Student: The target is a RES domain-containing protein from Hyphomicrobiales, possibly just one domain of it. The site is a patch of helices and neighbouring loops.

Target: MPFFHATFRKHLNSIRRHGLGADGHGTNWPGCAAGVYLAAHPAICVSVMLEHYLAYGDPSSVPSEHLDEICVIVVDDSRVRSDRLLADPQTSRSDSFVYSGVIDISGLPVLGVEEALAV

Starting minibinder: NRIIEDIAFTLFVFFSNRVLKSPVDLSPLVDDIFEFLMDEFKDNESMRYRLGRAYRYFQIKYAIKKALQ

Tutor: The binder meets that patch with its third helix, where the edits lie. Each step is compared with the reference, the best design so far. All structures and outcomes here are predicted, not measured, and real binding may differ.

Student: If tyrosine 57 to phenylalanine went into the binder, would the complex be more or less stable?

Tutor: Much less stable, by prediction. Binder Tyr57 rests against target Pro59, and without its hydroxyl no reliable pose emerges. That contact alone doesn't explain the drop.

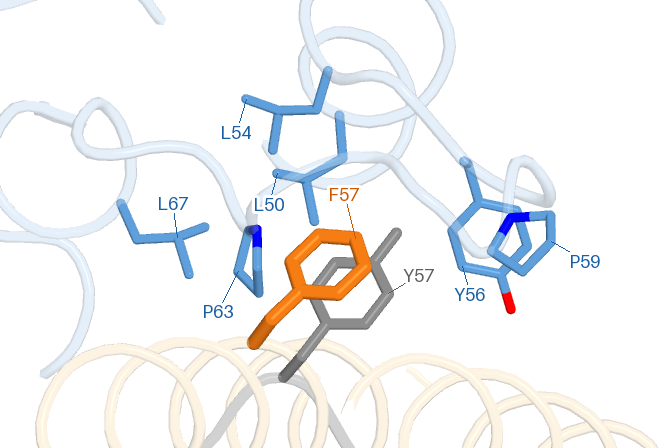
Tyrosine 57 to phenylalanine near target Pro59, with the old side chain gray, the new one orange and target residues blue. Each close-up shows one of several predicted models, with close polar atoms joined by dashes; some don't hold up in repeat predictions, and the text doesn't count them.

Student: In what direction, if any, would lysine 61 to methionine with isoleucine 64 to leucine move binding?

Tutor: Sharply downward, as modelled, with no dependable placement. Binder Lys61 only grazes target Leu50, but Ile64 nestles against target Ala43, Ser47 and Leu117. Leucine's different branching may fit poorly, though either edit could be responsible.

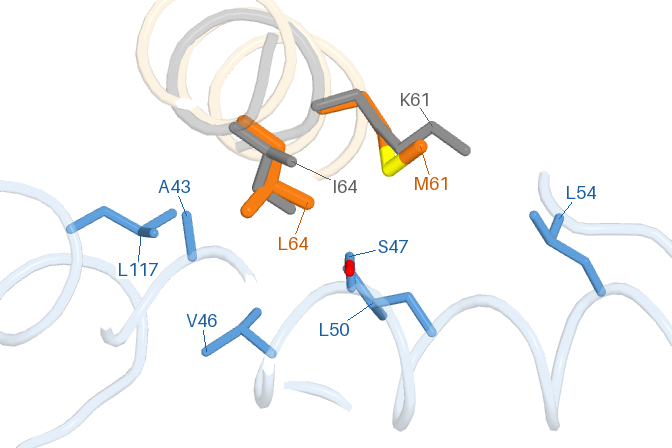
Lysine 61 to methionine and isoleucine 64 to leucine, near target Ala43, Ser47, Leu50 and Leu117.

Student: Can alanine 67 to leucine with leucine 68 to arginine be regarded as beneficial?

Tutor: No, the pair is predicted to be very detrimental, leaving the docking uncertain. Binder Ala67 skims target His41 and Ala43, and binder Leu68 leans on that same alanine. Added bulk or charge may be unwelcome there.

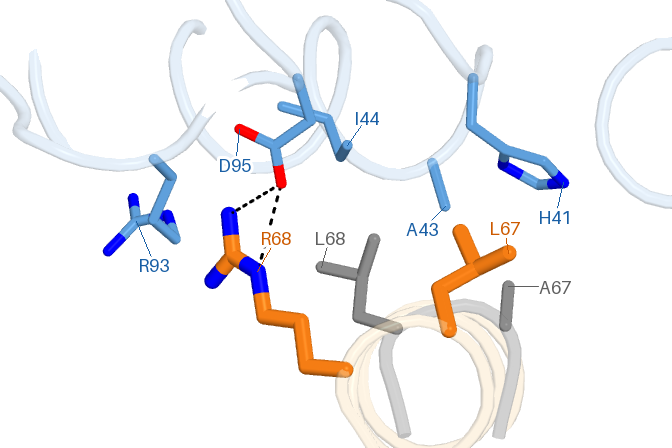
Alanine 67 to leucine and leucine 68 to arginine, near target His41, Ala43 and Arg93.

Student: Gain, loss or no change from lysine 61 to phenylalanine with alanine 67 to methionine?

Tutor: A large predicted loss. Both binder positions had only glancing contacts, and these hydrophobic replacements yield no trustworthy complex. The contacts don't reveal why.

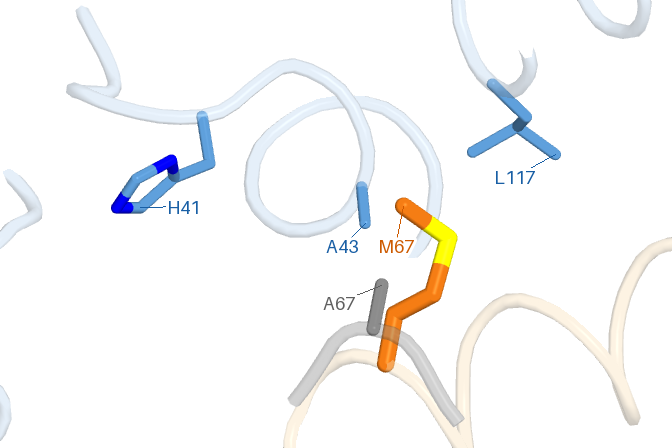
Alanine 67 to methionine near target His41, Ala43 and Leu117.

Student: Would leucine 68 to valine make the complex more or less stable?

Tutor: Far less stable in the prediction, with no settled pose. The shorter valine may not reach target Ala43 as leucine does.

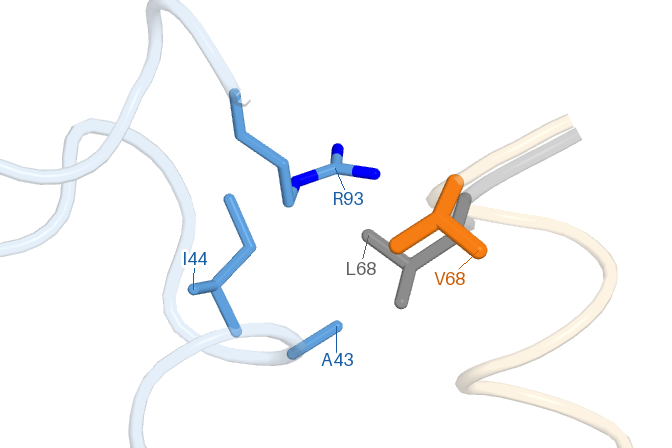
Leucine 68 to valine near target Ala43, Ile44 and Arg93.

Student: Which way would leucine 68 to tyrosine move binding?

Tutor: Steeply downward, the model expects, again without a clear pose. Since both smaller and larger side chains fare badly, leucine's shape seems to matter beside target Ala43.

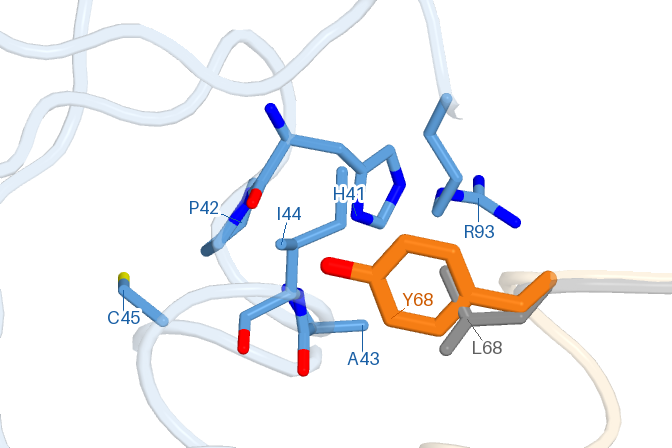
Leucine 68 to tyrosine, laid onto the earlier pose, near target Ala43, Ile44 and Arg93.

Student: Is arginine 53 to leucine with arginine 56 to tryptophan beneficial?

Tutor: No, it is computed to be highly detrimental, and the binder finds no convincing position. Its Arg53 hydrogen-bonds to the backbone of target Ser61 and Val62. Its Arg56 bonds to the backbone of target Ser64 and forms salt bridges with target Asp68 and Glu114. Hydrophobic replacements cannot reproduce that network.

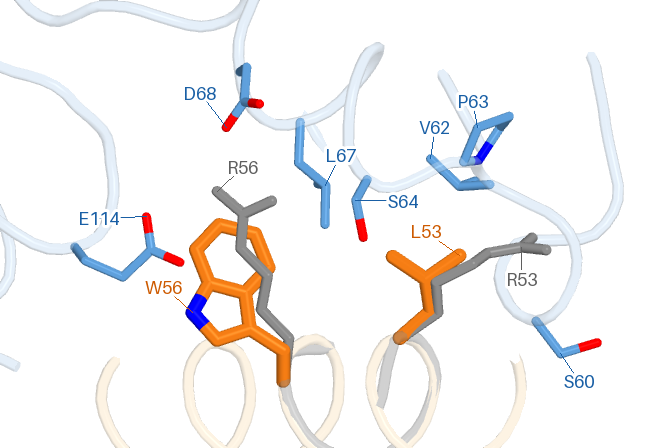
Arginine 53 to leucine and arginine 56 to tryptophan, laid onto the earlier pose, near target Val62, Ser64, Asp68 and Glu114.

Student: Gain, loss or no change from tyrosine 49 to phenylalanine?

Tutor: Essentially no predicted change, so the reference stays. Binder Tyr49 merely brushes target Ser64 and Glu65, and phenylalanine makes no lasting contact, so apparently little is at stake.

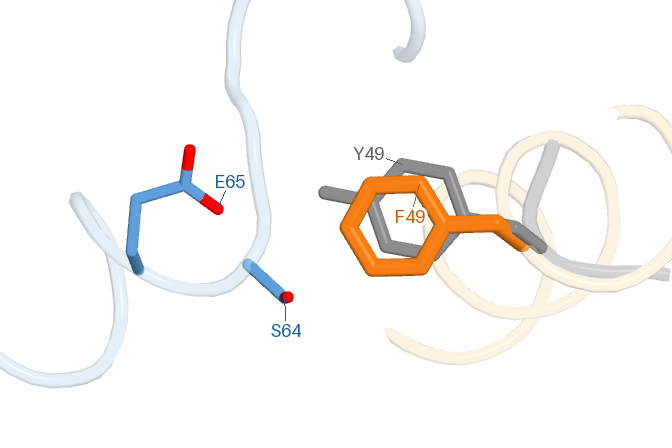
Tyrosine 49 to phenylalanine near target Ser64 and Glu65.

Student: More or less stable with tyrosine 49 to methionine and tyrosine 57 to phenylalanine?

Tutor: Less stable, as modelled. Binder Met49 holds no steady contact, while Phe57 trades target Pro59 for Leu50, Leu54, Ala55 and Leu67. Binder Arg56 loses its backbone bond, and Ile60 and Ile64 lose some packing, suggesting the new hydrophobic contacts come at a price.

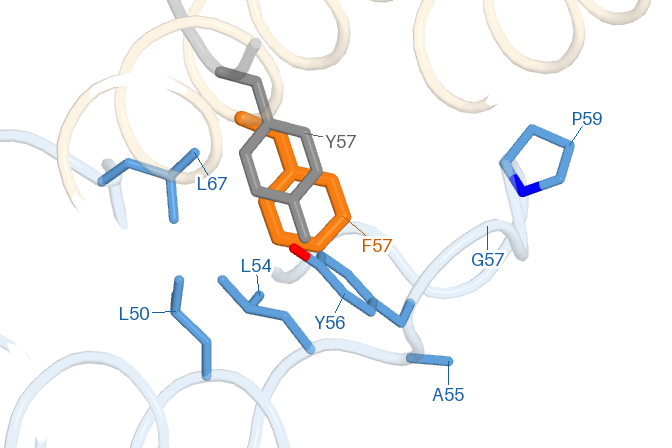
Tyrosine 57 to phenylalanine near target Leu50, Leu54, Ala55 and Leu67.

Student: In what direction would alanine 67 to glutamate move binding?

Tutor: Downward, by prediction. The glutamate hydrogen-bonds to target His41 and presses against Ala43, but binder Arg56 loses its bond to the backbone of target Ser64. The local gain may unsettle the helix elsewhere.

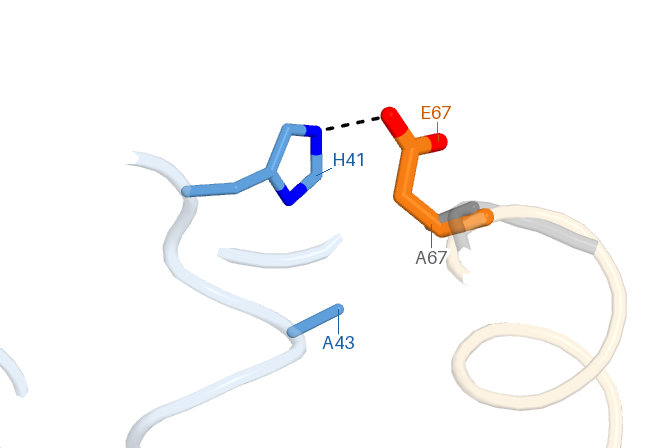
Alanine 67 to glutamate near target His41 and Ala43.

Student: Can arginine 56 to asparagine with tyrosine 57 to leucine be called beneficial?

Tutor: No, it is expected to be severely detrimental, with no credible docking. Short, neutral asparagine cannot form salt bridges with target Asp68 and Glu114, and leucine removes the ring beside target Pro59. Their effects can't be separated.

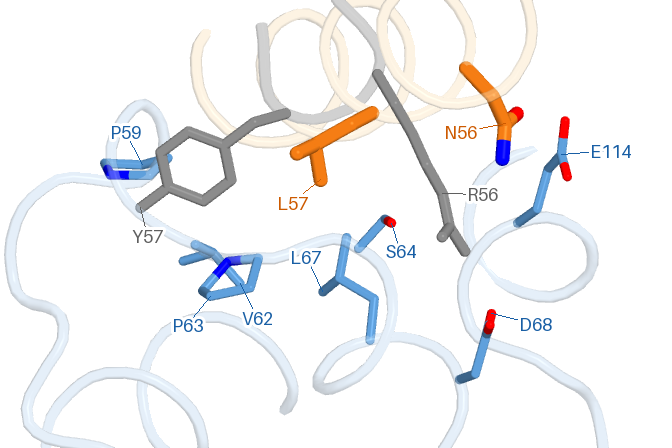
Arginine 56 to asparagine and tyrosine 57 to leucine, near target Pro59, Asp68 and Glu114.

Student: Gain, loss or no change from tyrosine 57 to isoleucine?

Tutor: No real change is predicted, and it isn't kept. Isoleucine meets target Leu54 and Leu67 instead of Pro59, while binder Ile64 slips off target Ala43. These may offset each other, though why phenylalanine fares so much worse is unclear.

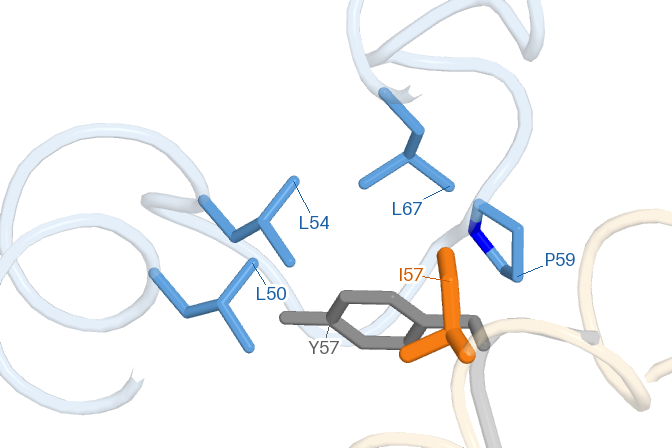
Tyrosine 57 to isoleucine near target Leu54, Pro59 and Leu67.

Student: Would tyrosine 49 to lysine with arginine 53 to aspartate leave the complex more or less stable?

Tutor: Much more stable, by prediction, and this becomes the reference. Binder Lys49 forms a salt bridge with target Glu65. Binder Asp53 gives up arginine's backbone bonds, stays against target Pro63, and hydrogen-bonds to both the backbone and side chain of target Ser64. Binder Tyr57 adds contacts with target Leu50, Ser61 and Val62. The aspartate lies near Glu65's like charge, which the lysine may soften, but neither edit can take sole credit.

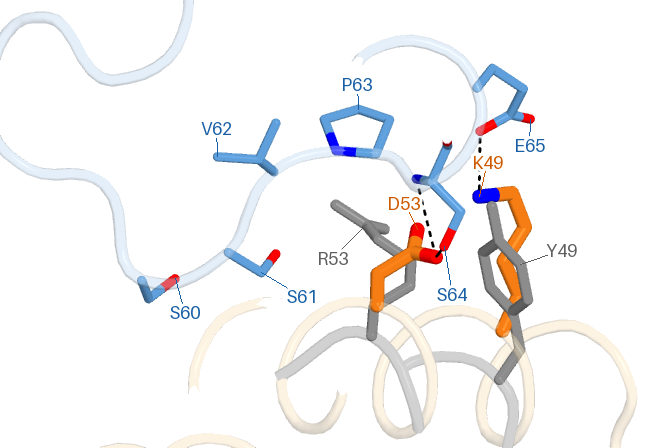
Tyrosine 49 to lysine and arginine 53 to aspartate, near target Pro63, Ser64 and Glu65.

Student: Which way would isoleucine 60 to valine move binding?

Tutor: Upward, as computed, so it joins the reference. Valine keeps target Val113 and Glu114 but releases target Leu67. Binder Asp53 and Arg56 now nestle against target Ser64, and Tyr57 leaves target Ser61 while gaining a bond to the backbone of target Pro63. The smaller side chain may let the helix settle closer.

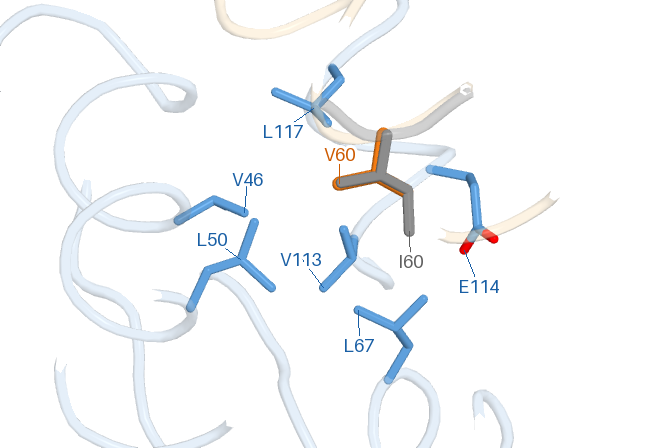
Isoleucine 60 to valine near target Leu67, Val113 and Glu114.

Student: Is tyrosine 57 to histidine with alanine 67 to phenylalanine beneficial?

Tutor: No, it is predicted to be strongly detrimental. In the reference, binder Tyr57 lies along the target loop, bonding to the backbone of Val62 and Pro63. Histidine keeps the Val62 bond but loses the other, along with packing against target Gly57 and Pro59. Binder Phe67 reaches target His41, Ala43 and Leu117, and could also contribute to the drop.

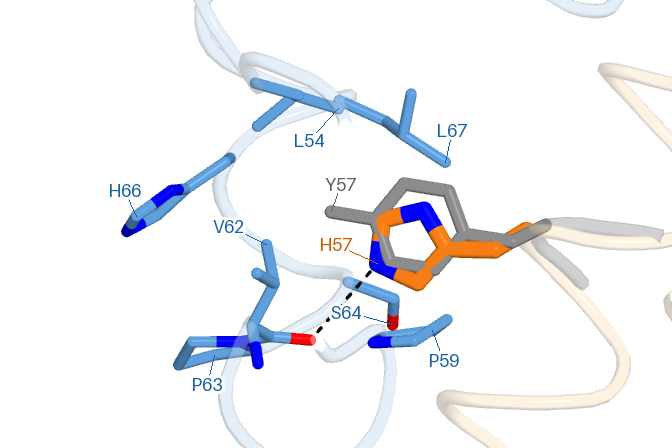
Tyrosine 57 to histidine near target Pro59, Val62 and Pro63.

Student: Gain, loss or no change from tyrosine 57 to histidine with leucine 68 to valine?

Tutor: A large modelled loss. Histidine again covers less of the loop, valine only skirts target Ala43, and binder Ile64 loses target Ala43 and Val46. Both parts of the interface appear to loosen.

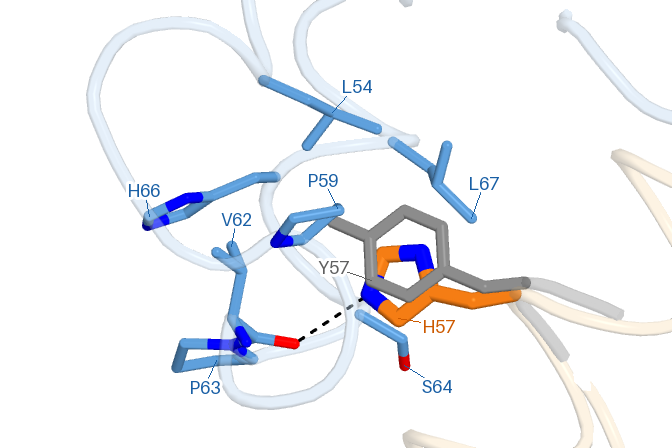
Tyrosine 57 to histidine near target Val62, Ser64 and Leu67.

Student: More or less stable with alanine 54 to valine and arginine 56 to alanine?

Tutor: Less stable in the prediction. The binder docks differently: its position 54 leaves target Pro59 and just grazes target Leu54, while its Ala56 has no lasting contact. Losing the salt bridges is a plausible cause, though valine's bulk may matter too.

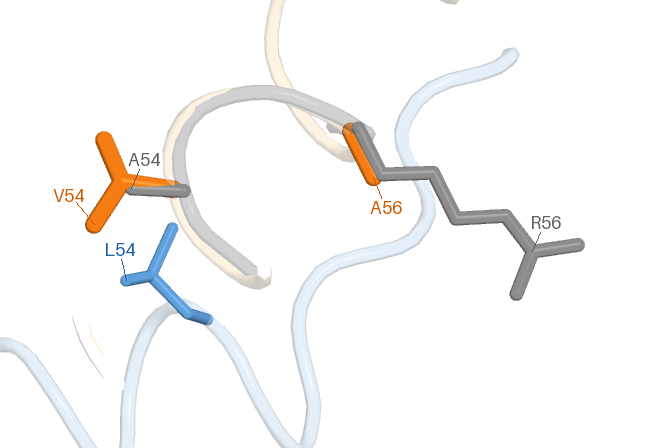
Alanine 54 to valine and arginine 56 to alanine near target Leu54, with the old binder laid onto the new pose.

Student: In what direction would arginine 56 to histidine with isoleucine 64 to methionine move binding?

Tutor: Downward, the model expects. The pose shifts, with binder His56 skimming target Pro59 instead of pairing with the acids. Binder Met64 meets target Ser60, away from the Ala43, Val46, Ser47 and Leu117 patch that held isoleucine. Either edit might drive the move.

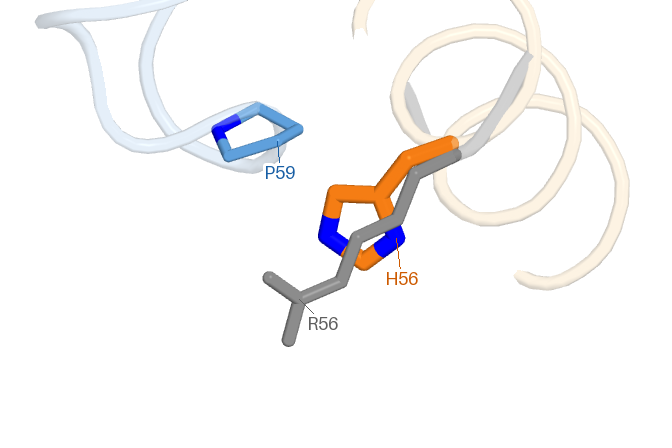
Arginine 56 to histidine near target Pro59, with the old binder laid onto the new pose.

Student: Can alanine 67 to arginine be regarded as beneficial?

Tutor: No, it is predicted to be very detrimental. Where alanine hardly touched, arginine hydrogen-bonds to target His41 and the backbone of target Leu117 and Val119. Those contacts don't explain the loss; as with glutamate, extra bonds here bring no advantage.

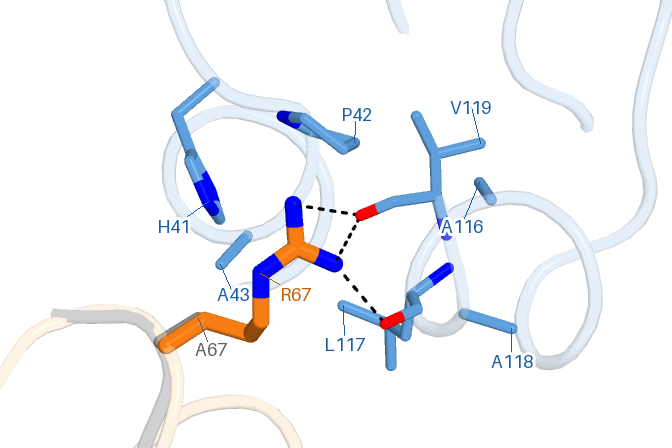
Alanine 67 to arginine near target His41, Leu117 and Val119.

Student: Which design is best overall, and what does this target want?

Tutor: The best carries tyrosine 49 to lysine, arginine 53 to aspartate and isoleucine 60 to valine. It is predicted to bind far better than the start, with a confidently modelled interface.

Final design: NRIIEDIAFTLFVFFSNRVLKSPVDLSPLVDDIFEFLMDEFKDNESMRKRLGDAYRYFQVKYAIKKALQ

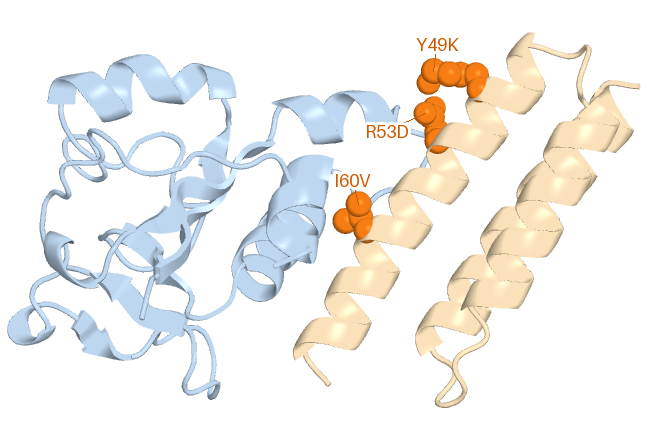
The whole final complex, with the target pale blue, the binder pale orange and side chains that differ from the start as orange spheres.

Tutor: The predictions favor a helix with a polar stretch followed by a hydrophobic one. In the polar stretch, binder Lys49 and Asp53 together engage target Glu65 and Ser64, binder Arg56 supplies a long, positive side chain for target Asp68 and Glu114, and binder Tyr57 offers a ring and hydroxyl to the loop around target Pro59 to Pro63. In the hydrophobic stretch, compact binder Val60 suits target Val113, and binder Ile64 and Leu68 cover the patch around target Ala43.

The predictions argue against enlarging binder Ala67, resizing binder Leu68 or swapping binder Tyr57 for another ring. Replacing binder Arg56, Lys61 or Ile64 also looks risky, though those changes only appear alongside other edits.